A nanobody against the Thermoproteus UPF0248 protein B7L68_05985

The nanobody covers a surface of beta strands and an adjoining loop on its target, the UPF0248 protein B7L68_05985 from Thermoproteus. The complexes described here are models, and every binding outcome is predicted from them rather than measured.

Target sequence: MGHTPRSSGRSSARGRLLRPDAGTSVNPIRGILNKLRWTGQRGSIVYVNRGSPGDLAEISTEELAEIGHGGFTTKSGAYIPYHRVVEIRDGEGKVLLKRRR

Starting nanobody: QVKLEESGGGLVQAGGSLRLSCAASERIFSYYAMAWFRQAPGAEREFVAVIFRLSGYTYYADSVKGRFTISRDNAKVTVYLQMNNLKREDTAVYFCAVLRGVTSVISPESYDYWGQGTQVTVSS

Folding the sequences together gives this model.
Amino acid sequence: MGHTPRSSGRSSARGRLLRPDAGTSVNPIRGILNKLRWTGQRGSIVYVNRGSPGDLAEISTEELAEIGHGGFTTKSGAYIPYHRVVEIRDGEGKVLLKRRR
Amino acid sequence: QVKLEESGGGLVQAGGSLRLSCAASERIFSYYAMAWFRQAPGAEREFVAVIFRLSGYTYYADSVKGRFTISRDNAKVTVYLQMNNLKREDTAVYFCAVLRGVTSVISPESYDYWGQGTQVTVSS
Repeated sequence: MGHTPRSSGRSSARGRLLRPDAGTSVNPIRGILNKLRWTGQRGSIVYVNRGSPGDLAEISTEELAEIGHGGFTTKSGAYIPYHRVVEIRDGEGKVLLKRRR
Repeated sequence: QVKLEESGGGLVQAGGSLRLSCAASERIFSYYAMAWFRQAPGAEREFVAVIFRLSGYTYYADSVKGRFTISRDNAKVTVYLQMNNLKREDTAVYFCAVLRGVTSVISPESYDYWGQGTQVTVSS
């Protein structure tokens, strides 16, 4: 059931047929990462690298490129959604975020 | 040339403990994680535990969680594996490995340097 051809200037004119979910919500991780970058701290981020919980990776916050609404990109070009982040520490090693599982 | 040397293996009765050590022959300035893998006779090499360089975050295979503890010496490239409550199925050659790239920590193919292995044998 296709709808609306959005071939001209785009607005959210699709009205209220939206689902109850608000799409990508602002994640507190975005604030944490922006603060680390703004303060110049060398923090660490541990995240699930793929769809498997055991496929973990770690980067320094110096590797951050873009800190977006739903995730961040790295200088190597990877995009990491915030829901994959399991731990963030600041430059002194203090845990700023830690997820269960 | 970087060489990894494991030590601390041996024969131990079930329920006993061993502590493995792994040291690099020279400093490695650029690495992401150190890990332990093991290989039983006739089996594939399997992930045991990993510790990340920056944060010290640790992760364990389910089969050893709660019994094994990975740790490191912050001053040098050295990793330890404390193995408690050892079981017959823990019998294997244990290998230390170093990961230099940001990639999968549970996949042996990701690791750049490997030790020669140390035998752990758990008797009934």

Numbering runs sequentially along each chain, without an antibody scheme. Each step makes one replacement in the working design, the best nanobody so far, and only improvements are carried forward.

What does Ile106 to Leu do in the binder's CDR3 loop? It gives a predicted gain and is kept. Isoleucine rests against Gly54 in the target's loop, while leucine reaches both Gly54 and Asp55. Moving the side chain's branch outward may suit the shape of that loop.

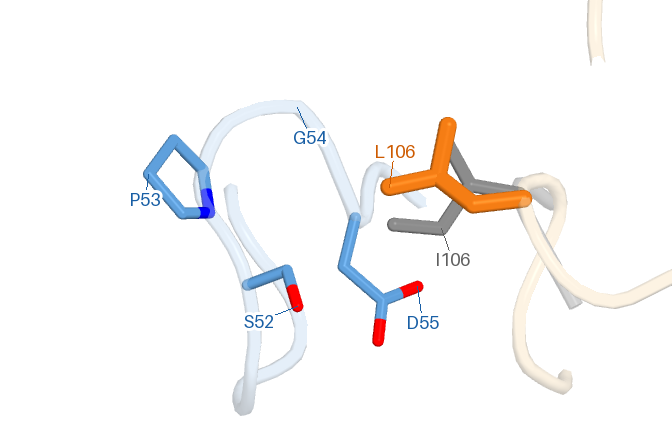
Ile106 (gray) to Leu (orange), with target residues Ser52, Pro53, Gly54 and Asp55 in blue. Dashes in these pictures mark polar contacts in a single prediction; the description keeps to bonds found in a majority of the models.

How does Gly56 to Glu fare in CDR2? It comes out far behind in the prediction. Both residues only graze target Glu58, so the contacts do not explain the loss. Repulsion between the acids, or a need for glycine's backbone freedom, could be responsible.

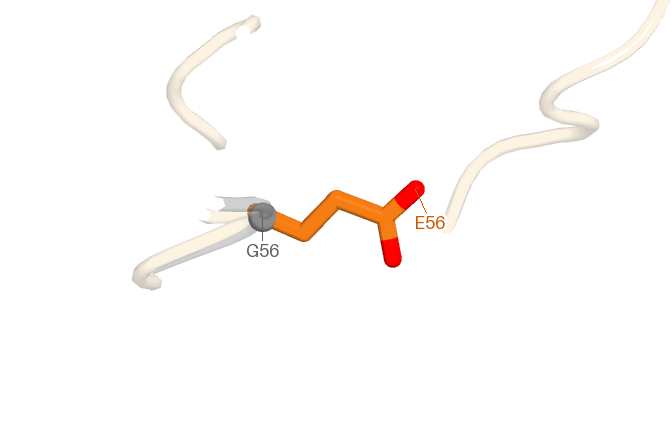
Gly56 to Glu, with no target residue near enough to be drawn.

What follows from Tyr32 to Asn in CDR1? The replacement is computed to be favorable and joins the working design. Tyrosine brushes target Glu58 and Glu63, and the smaller asparagine brushes only Glu58. Such faint contacts leave the gain unexplained.

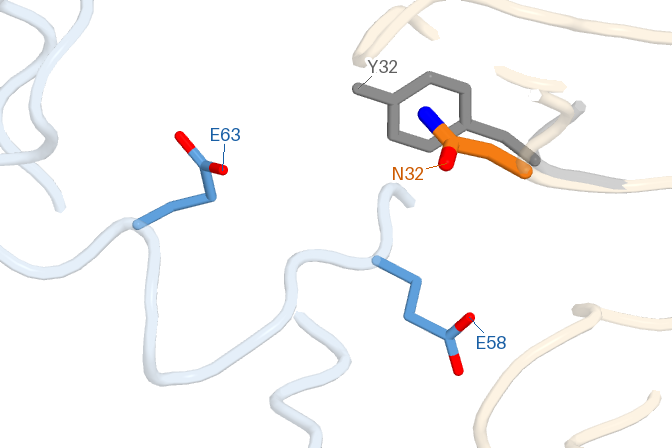
Tyr32 to Asn, with target Glu58 and Glu63.

What is the effect of Ser55 to Asn in CDR2? The result is a large predicted loss. Serine hydrogen-bonds to target Glu58 through both side chain and backbone. Asparagine keeps the backbone bond, bonds to target Ser44 and Arg89, and lies against Val46 and Arg89. Elsewhere, binder Phe52 meets target Val46, while binder Val105 loses its packing with target Leu56. The new contacts apparently cannot replace serine's compact fit.

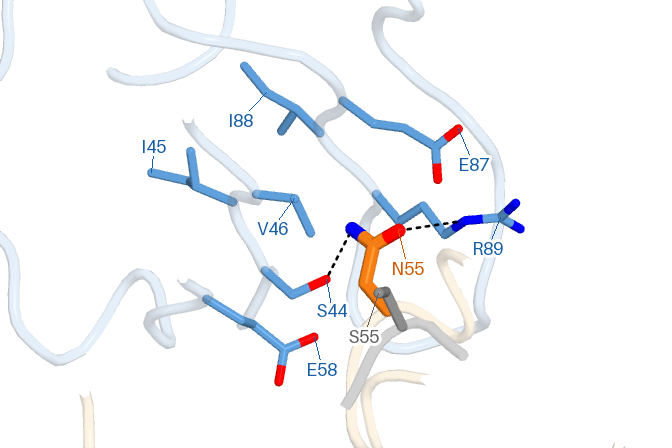
Ser55 to Asn, with target residues including Ser44, Val46, Glu58 and Arg89.

Where does Ser104 to Gly in CDR3 leave the design? It comes out ahead in the prediction and is carried forward. Serine's hydrogen bond to target Asp55 gives way to a light touch. Binder Thr103 now settles against target Asn49, while binder Val102 eases off target Ile59. Glycine may let the loop seat itself better.

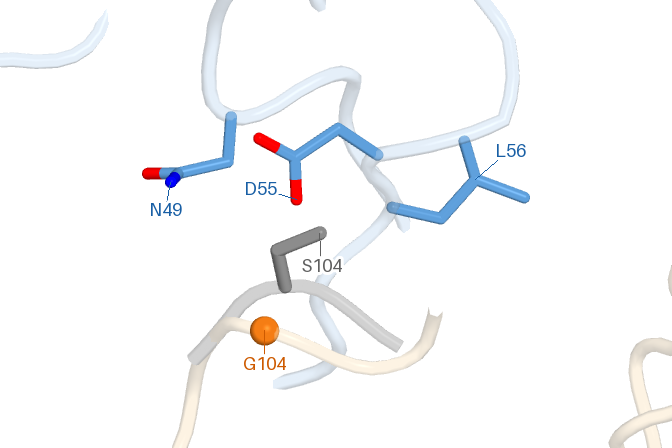
Ser104 to Gly, with target Asn49, Asp55 and Leu56.

How does Ser55 to Tyr compare with the working design? It is computed to be strongly unfavorable. The ring lies against target Ser44, Arg89 and Gly93, and its hydroxyl bonds to the Gly91 backbone, but the bonds to Glu58 vanish. Binder Tyr59 gains contact with target Arg101, and binder Gly104 and Val105 form backbone bonds to target Asp55. Losing the fit at Glu58 seems to outweigh these additions.

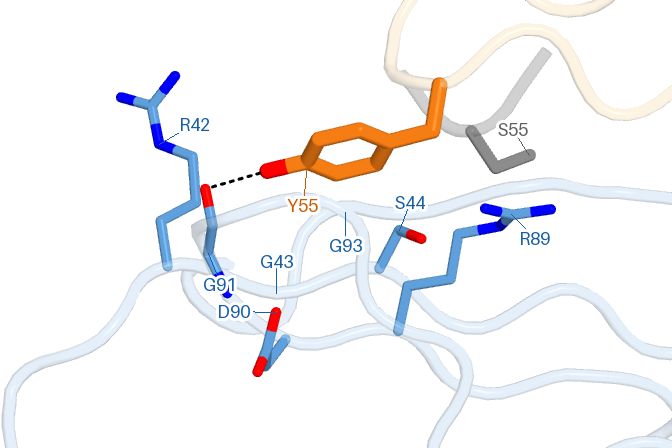
Ser55 to Tyr, with target residues including Ser44, Arg89, Gly91 and Gly93.

What happens with Ser55 to Thr? This step brings a large predicted loss. Threonine preserves serine's bonds to target Glu58, adds packing with Val46, Glu58 and Arg89, and makes a backbone bond to Arg89. Binder Val102 also regains its packing with target Ile59. No lost contact accounts for the result, but the extra methyl group may strain a tight site.

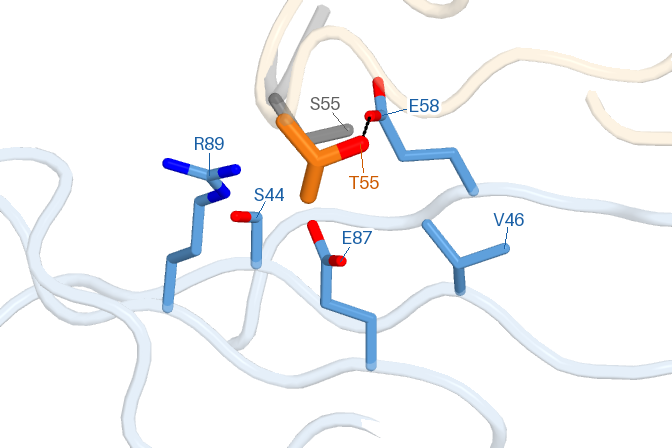
Ser55 to Thr, with target residues including Val46, Glu58 and Arg89.

What does Arg53 to Ser do in CDR2? The prediction is essentially unchanged, so arginine stays. Either residue merely skims target Glu58, which suggests that the positive charge contributes little despite the nearby acid.

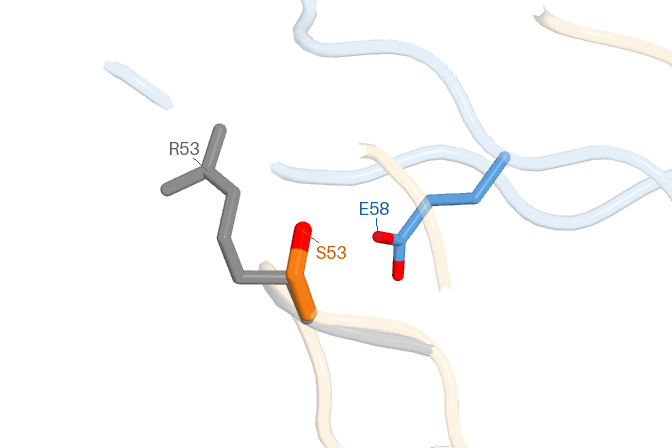
Arg53 to Ser, with target Glu58.

How does Ser55 to Arg fare? It falls far behind in the prediction. The model cannot place this binder reliably, so its contacts are unknown. A long, charged side chain plausibly does not fit where serine bonds to target Glu58.

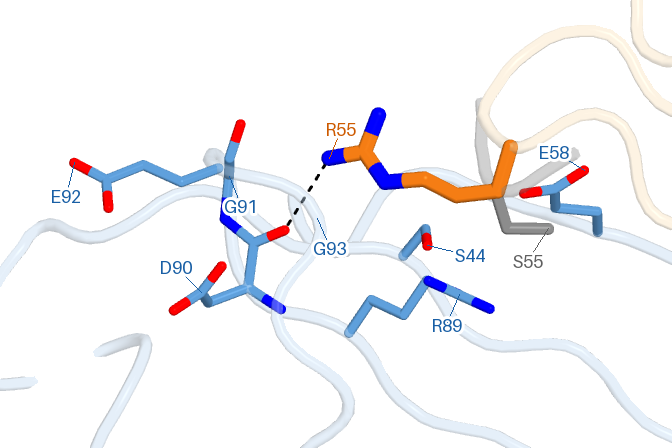
Ser55 to Arg, with target residues including Ser44, Glu58 and Arg89.

What comes of Tyr57 to Arg in CDR2? A large loss is predicted, and the modeled arrangement is uncertain. Tyrosine spans target Val46, Leu56, Val86 and Glu87. This mostly nonpolar patch of strands probably suits an aromatic ring better than a charged group, even with an acid at hand.

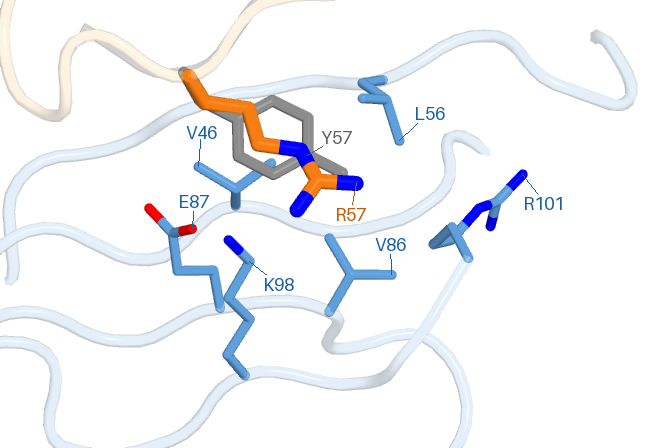
Tyr57 to Arg, with target residues including Val46, Leu56, Val86 and Glu87.

What is the effect of Val105 to Leu in CDR3? It is computed to be unfavorable. Both side chains sit against target Leu56, but binder Thr103 loses its packing with target Asn49. The longer leucine may shift the loop without gaining anything in return.

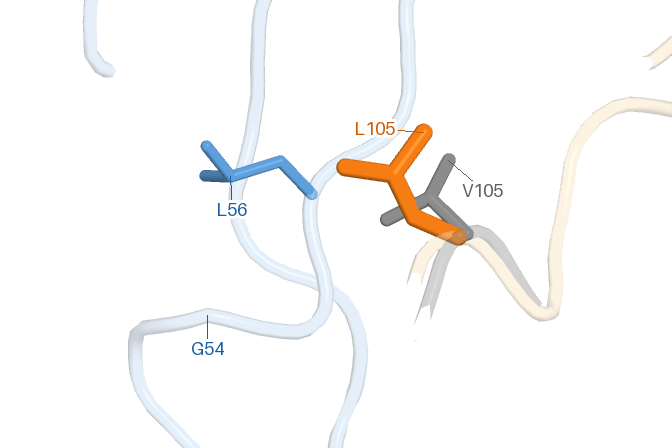
Val105 to Leu, with target Gly54 and Leu56.

Where does Tyr57 to Met leave the design? It ends up far behind in the prediction. Methionine retains contact with target Val46 and Val86 but gives up Leu56 and Glu87, while binder Gly104 gains a backbone bond to target Asp55. Nonpolar character alone seems insufficient without the breadth of the ring.

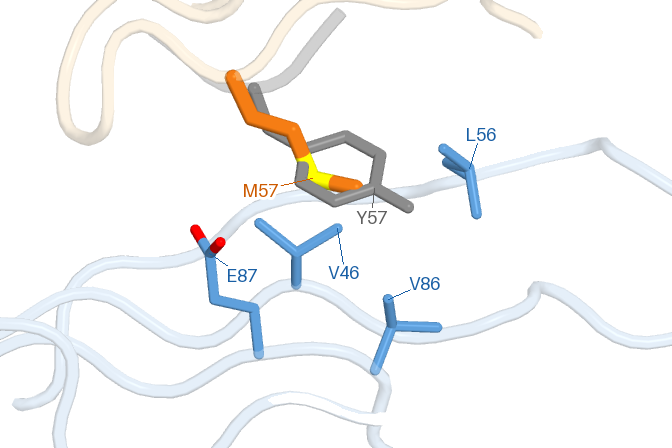
Tyr57 to Met, with target Val46, Leu56, Val86 and Glu87.

What follows from Thr103 to Pro in CDR3? The step yields a predicted loss. Threonine's packing with target Asn49 fades to glancing contacts with Asn49, Leu56 and Ala57. Binder Val105 and Leu106 gain backbone bonds to target Asp55, and Val105 also bonds to the target's Leu56 backbone. These apparently fail to offset the looser contact or proline's rigidity.

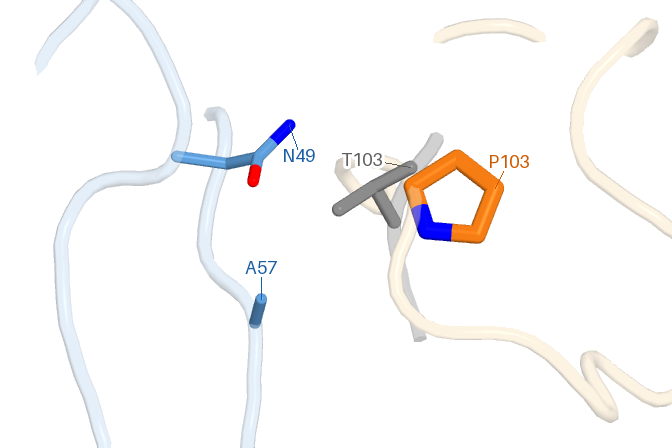
Thr103 to Pro, with target Asn49 and Ala57.

How does Leu54 to Asp in CDR2 turn out? It is computed to be highly unfavorable, with no dependable placement of the binder. Leucine nestles against target Ser44, Glu58 and Ser60 and makes a backbone bond to Glu58. Aspartate would offer less packing surface and probably repel that glutamate.

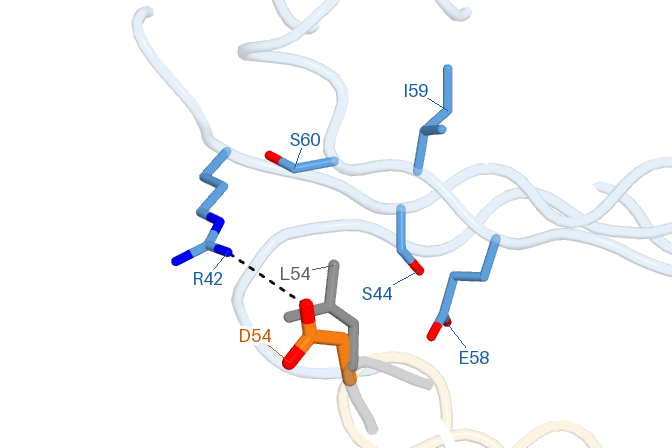
Leu54 to Asp, with target residues including Ser44, Glu58 and Ser60.

What does Phe52 to Arg do in CDR2? It produces a large predicted loss, and the complex is too uncertain to interpret. Phenylalanine lies along target Leu56, Ala57 and Glu58. Arginine would likely bury a charge where the flat, nonpolar ring covers the strand.

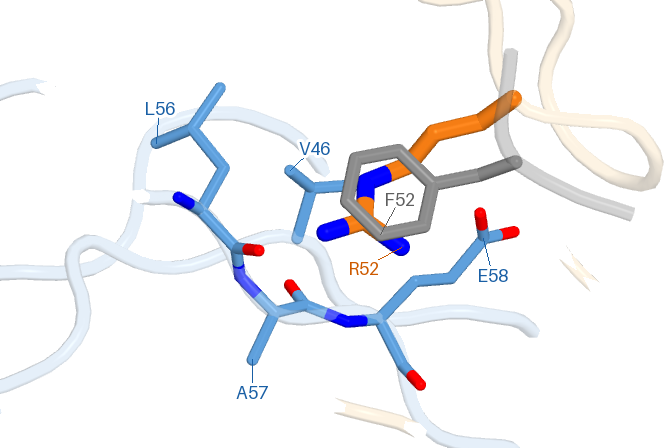
Phe52 to Arg, with target Val46, Leu56, Ala57 and Glu58.

How does Thr103 to Asp compare with the working design? The two are about level in the prediction, and threonine remains. Aspartate trades packing against target Asn49 for a hydrogen bond to it, and binder Val102 closes onto target Ile59. Either way of engaging Asn49 appears to serve.

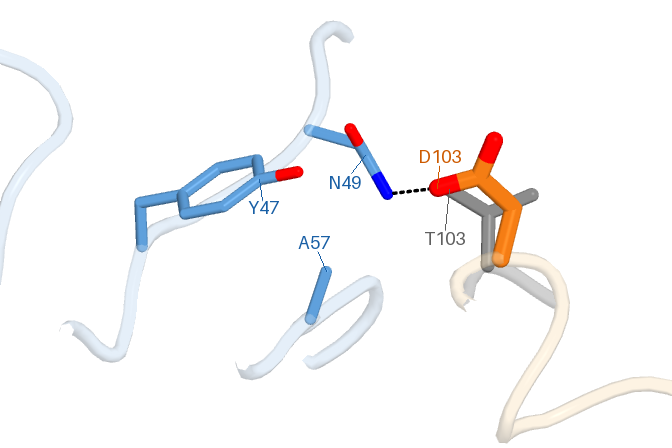
Thr103 to Asp, with target Tyr47, Asn49 and Ala57.

What happens with Val102 to Met in CDR3? It comes out behind in the prediction. Valine lightly touches target Tyr47 and the stretch from Leu56 to Ile59, whereas methionine skims only Ala57 through Ile59. Binder Val105 also loses its packing with target Leu56, suggesting that the longer side chain unsettles the loop.

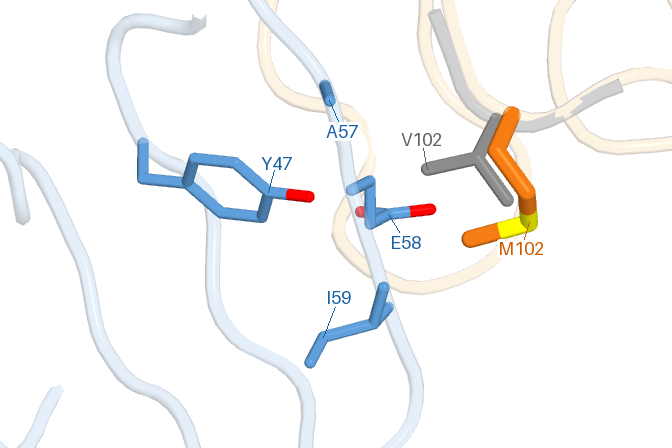
Val102 to Met, with target Tyr47, Ala57, Glu58 and Ile59.

What comes of Ser55 to Val? The predicted loss is large, and the model finds no trustworthy arrangement. Valine lacks the hydroxyl that serine offers target Glu58. Since threonine has that hydroxyl and also fares poorly, added bulk is the likelier shared cause.

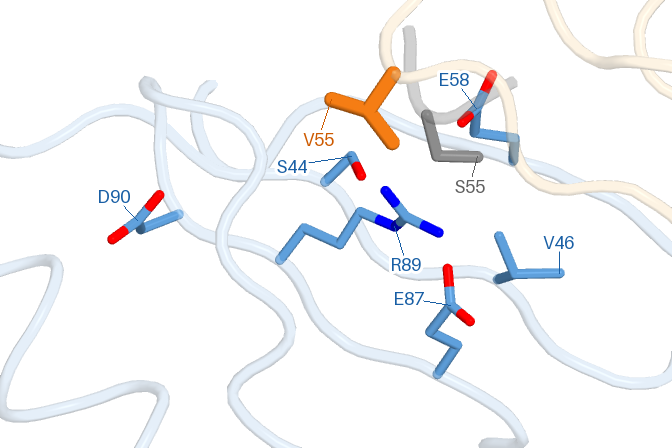
Ser55 to Val, with target residues including Ser44, Val46, Glu58 and Arg89.

The best design overall combines Tyr32 to Asn, Ser104 to Gly and Ile106 to Leu. It comes out far ahead of the starting nanobody in the prediction, with a confidently modeled interface.

Final nanobody: QVKLEESGGGLVQAGGSLRLSCAASERIFSYNAMAWFRQAPGAEREFVAVIFRLSGYTYYADSVKGRFTISRDNAKVTVYLQMNNLKREDTAVYFCAVLRGVTGVLSPESYDYWGQGTQVTVSS

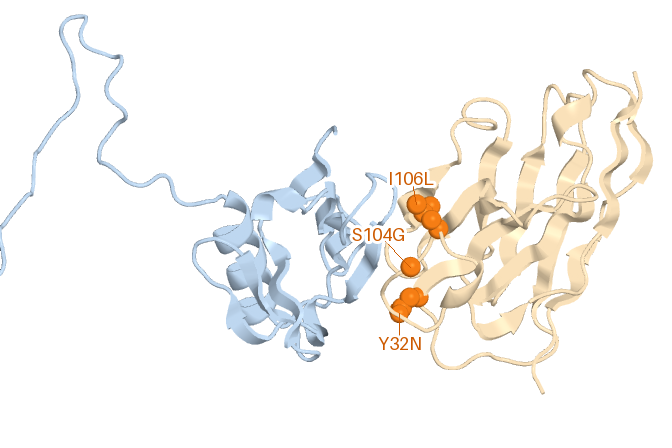
The final complex, with the target pale blue, the binder pale orange and the side chains that differ from the start as orange spheres.

The predictions favor a binder whose CDR2 fits closely over the target's strands around Val46, Leu56 and Glu58. That means aromatic rings at binder positions 52 and 57, a nonpolar leucine at 54, a small hydrogen-bonding serine at 55 and glycine at 56. Binder Tyr59 also covers target Gly54 and Leu56, although no step tests it.

In CDR3, the predictions prefer compact valines at 102 and 105, threonine or aspartate at 103 to engage target Asn49, glycine at 104, and leucine at 106 against the target's loop. In CDR1, they prefer asparagine to tyrosine at 32.

They argue against enlarging binder Ser55, placing acids at 54 or 56 near target Glu58, removing the rings at 52 or 57, lengthening the side chains at 102 or 105, and putting proline at 103.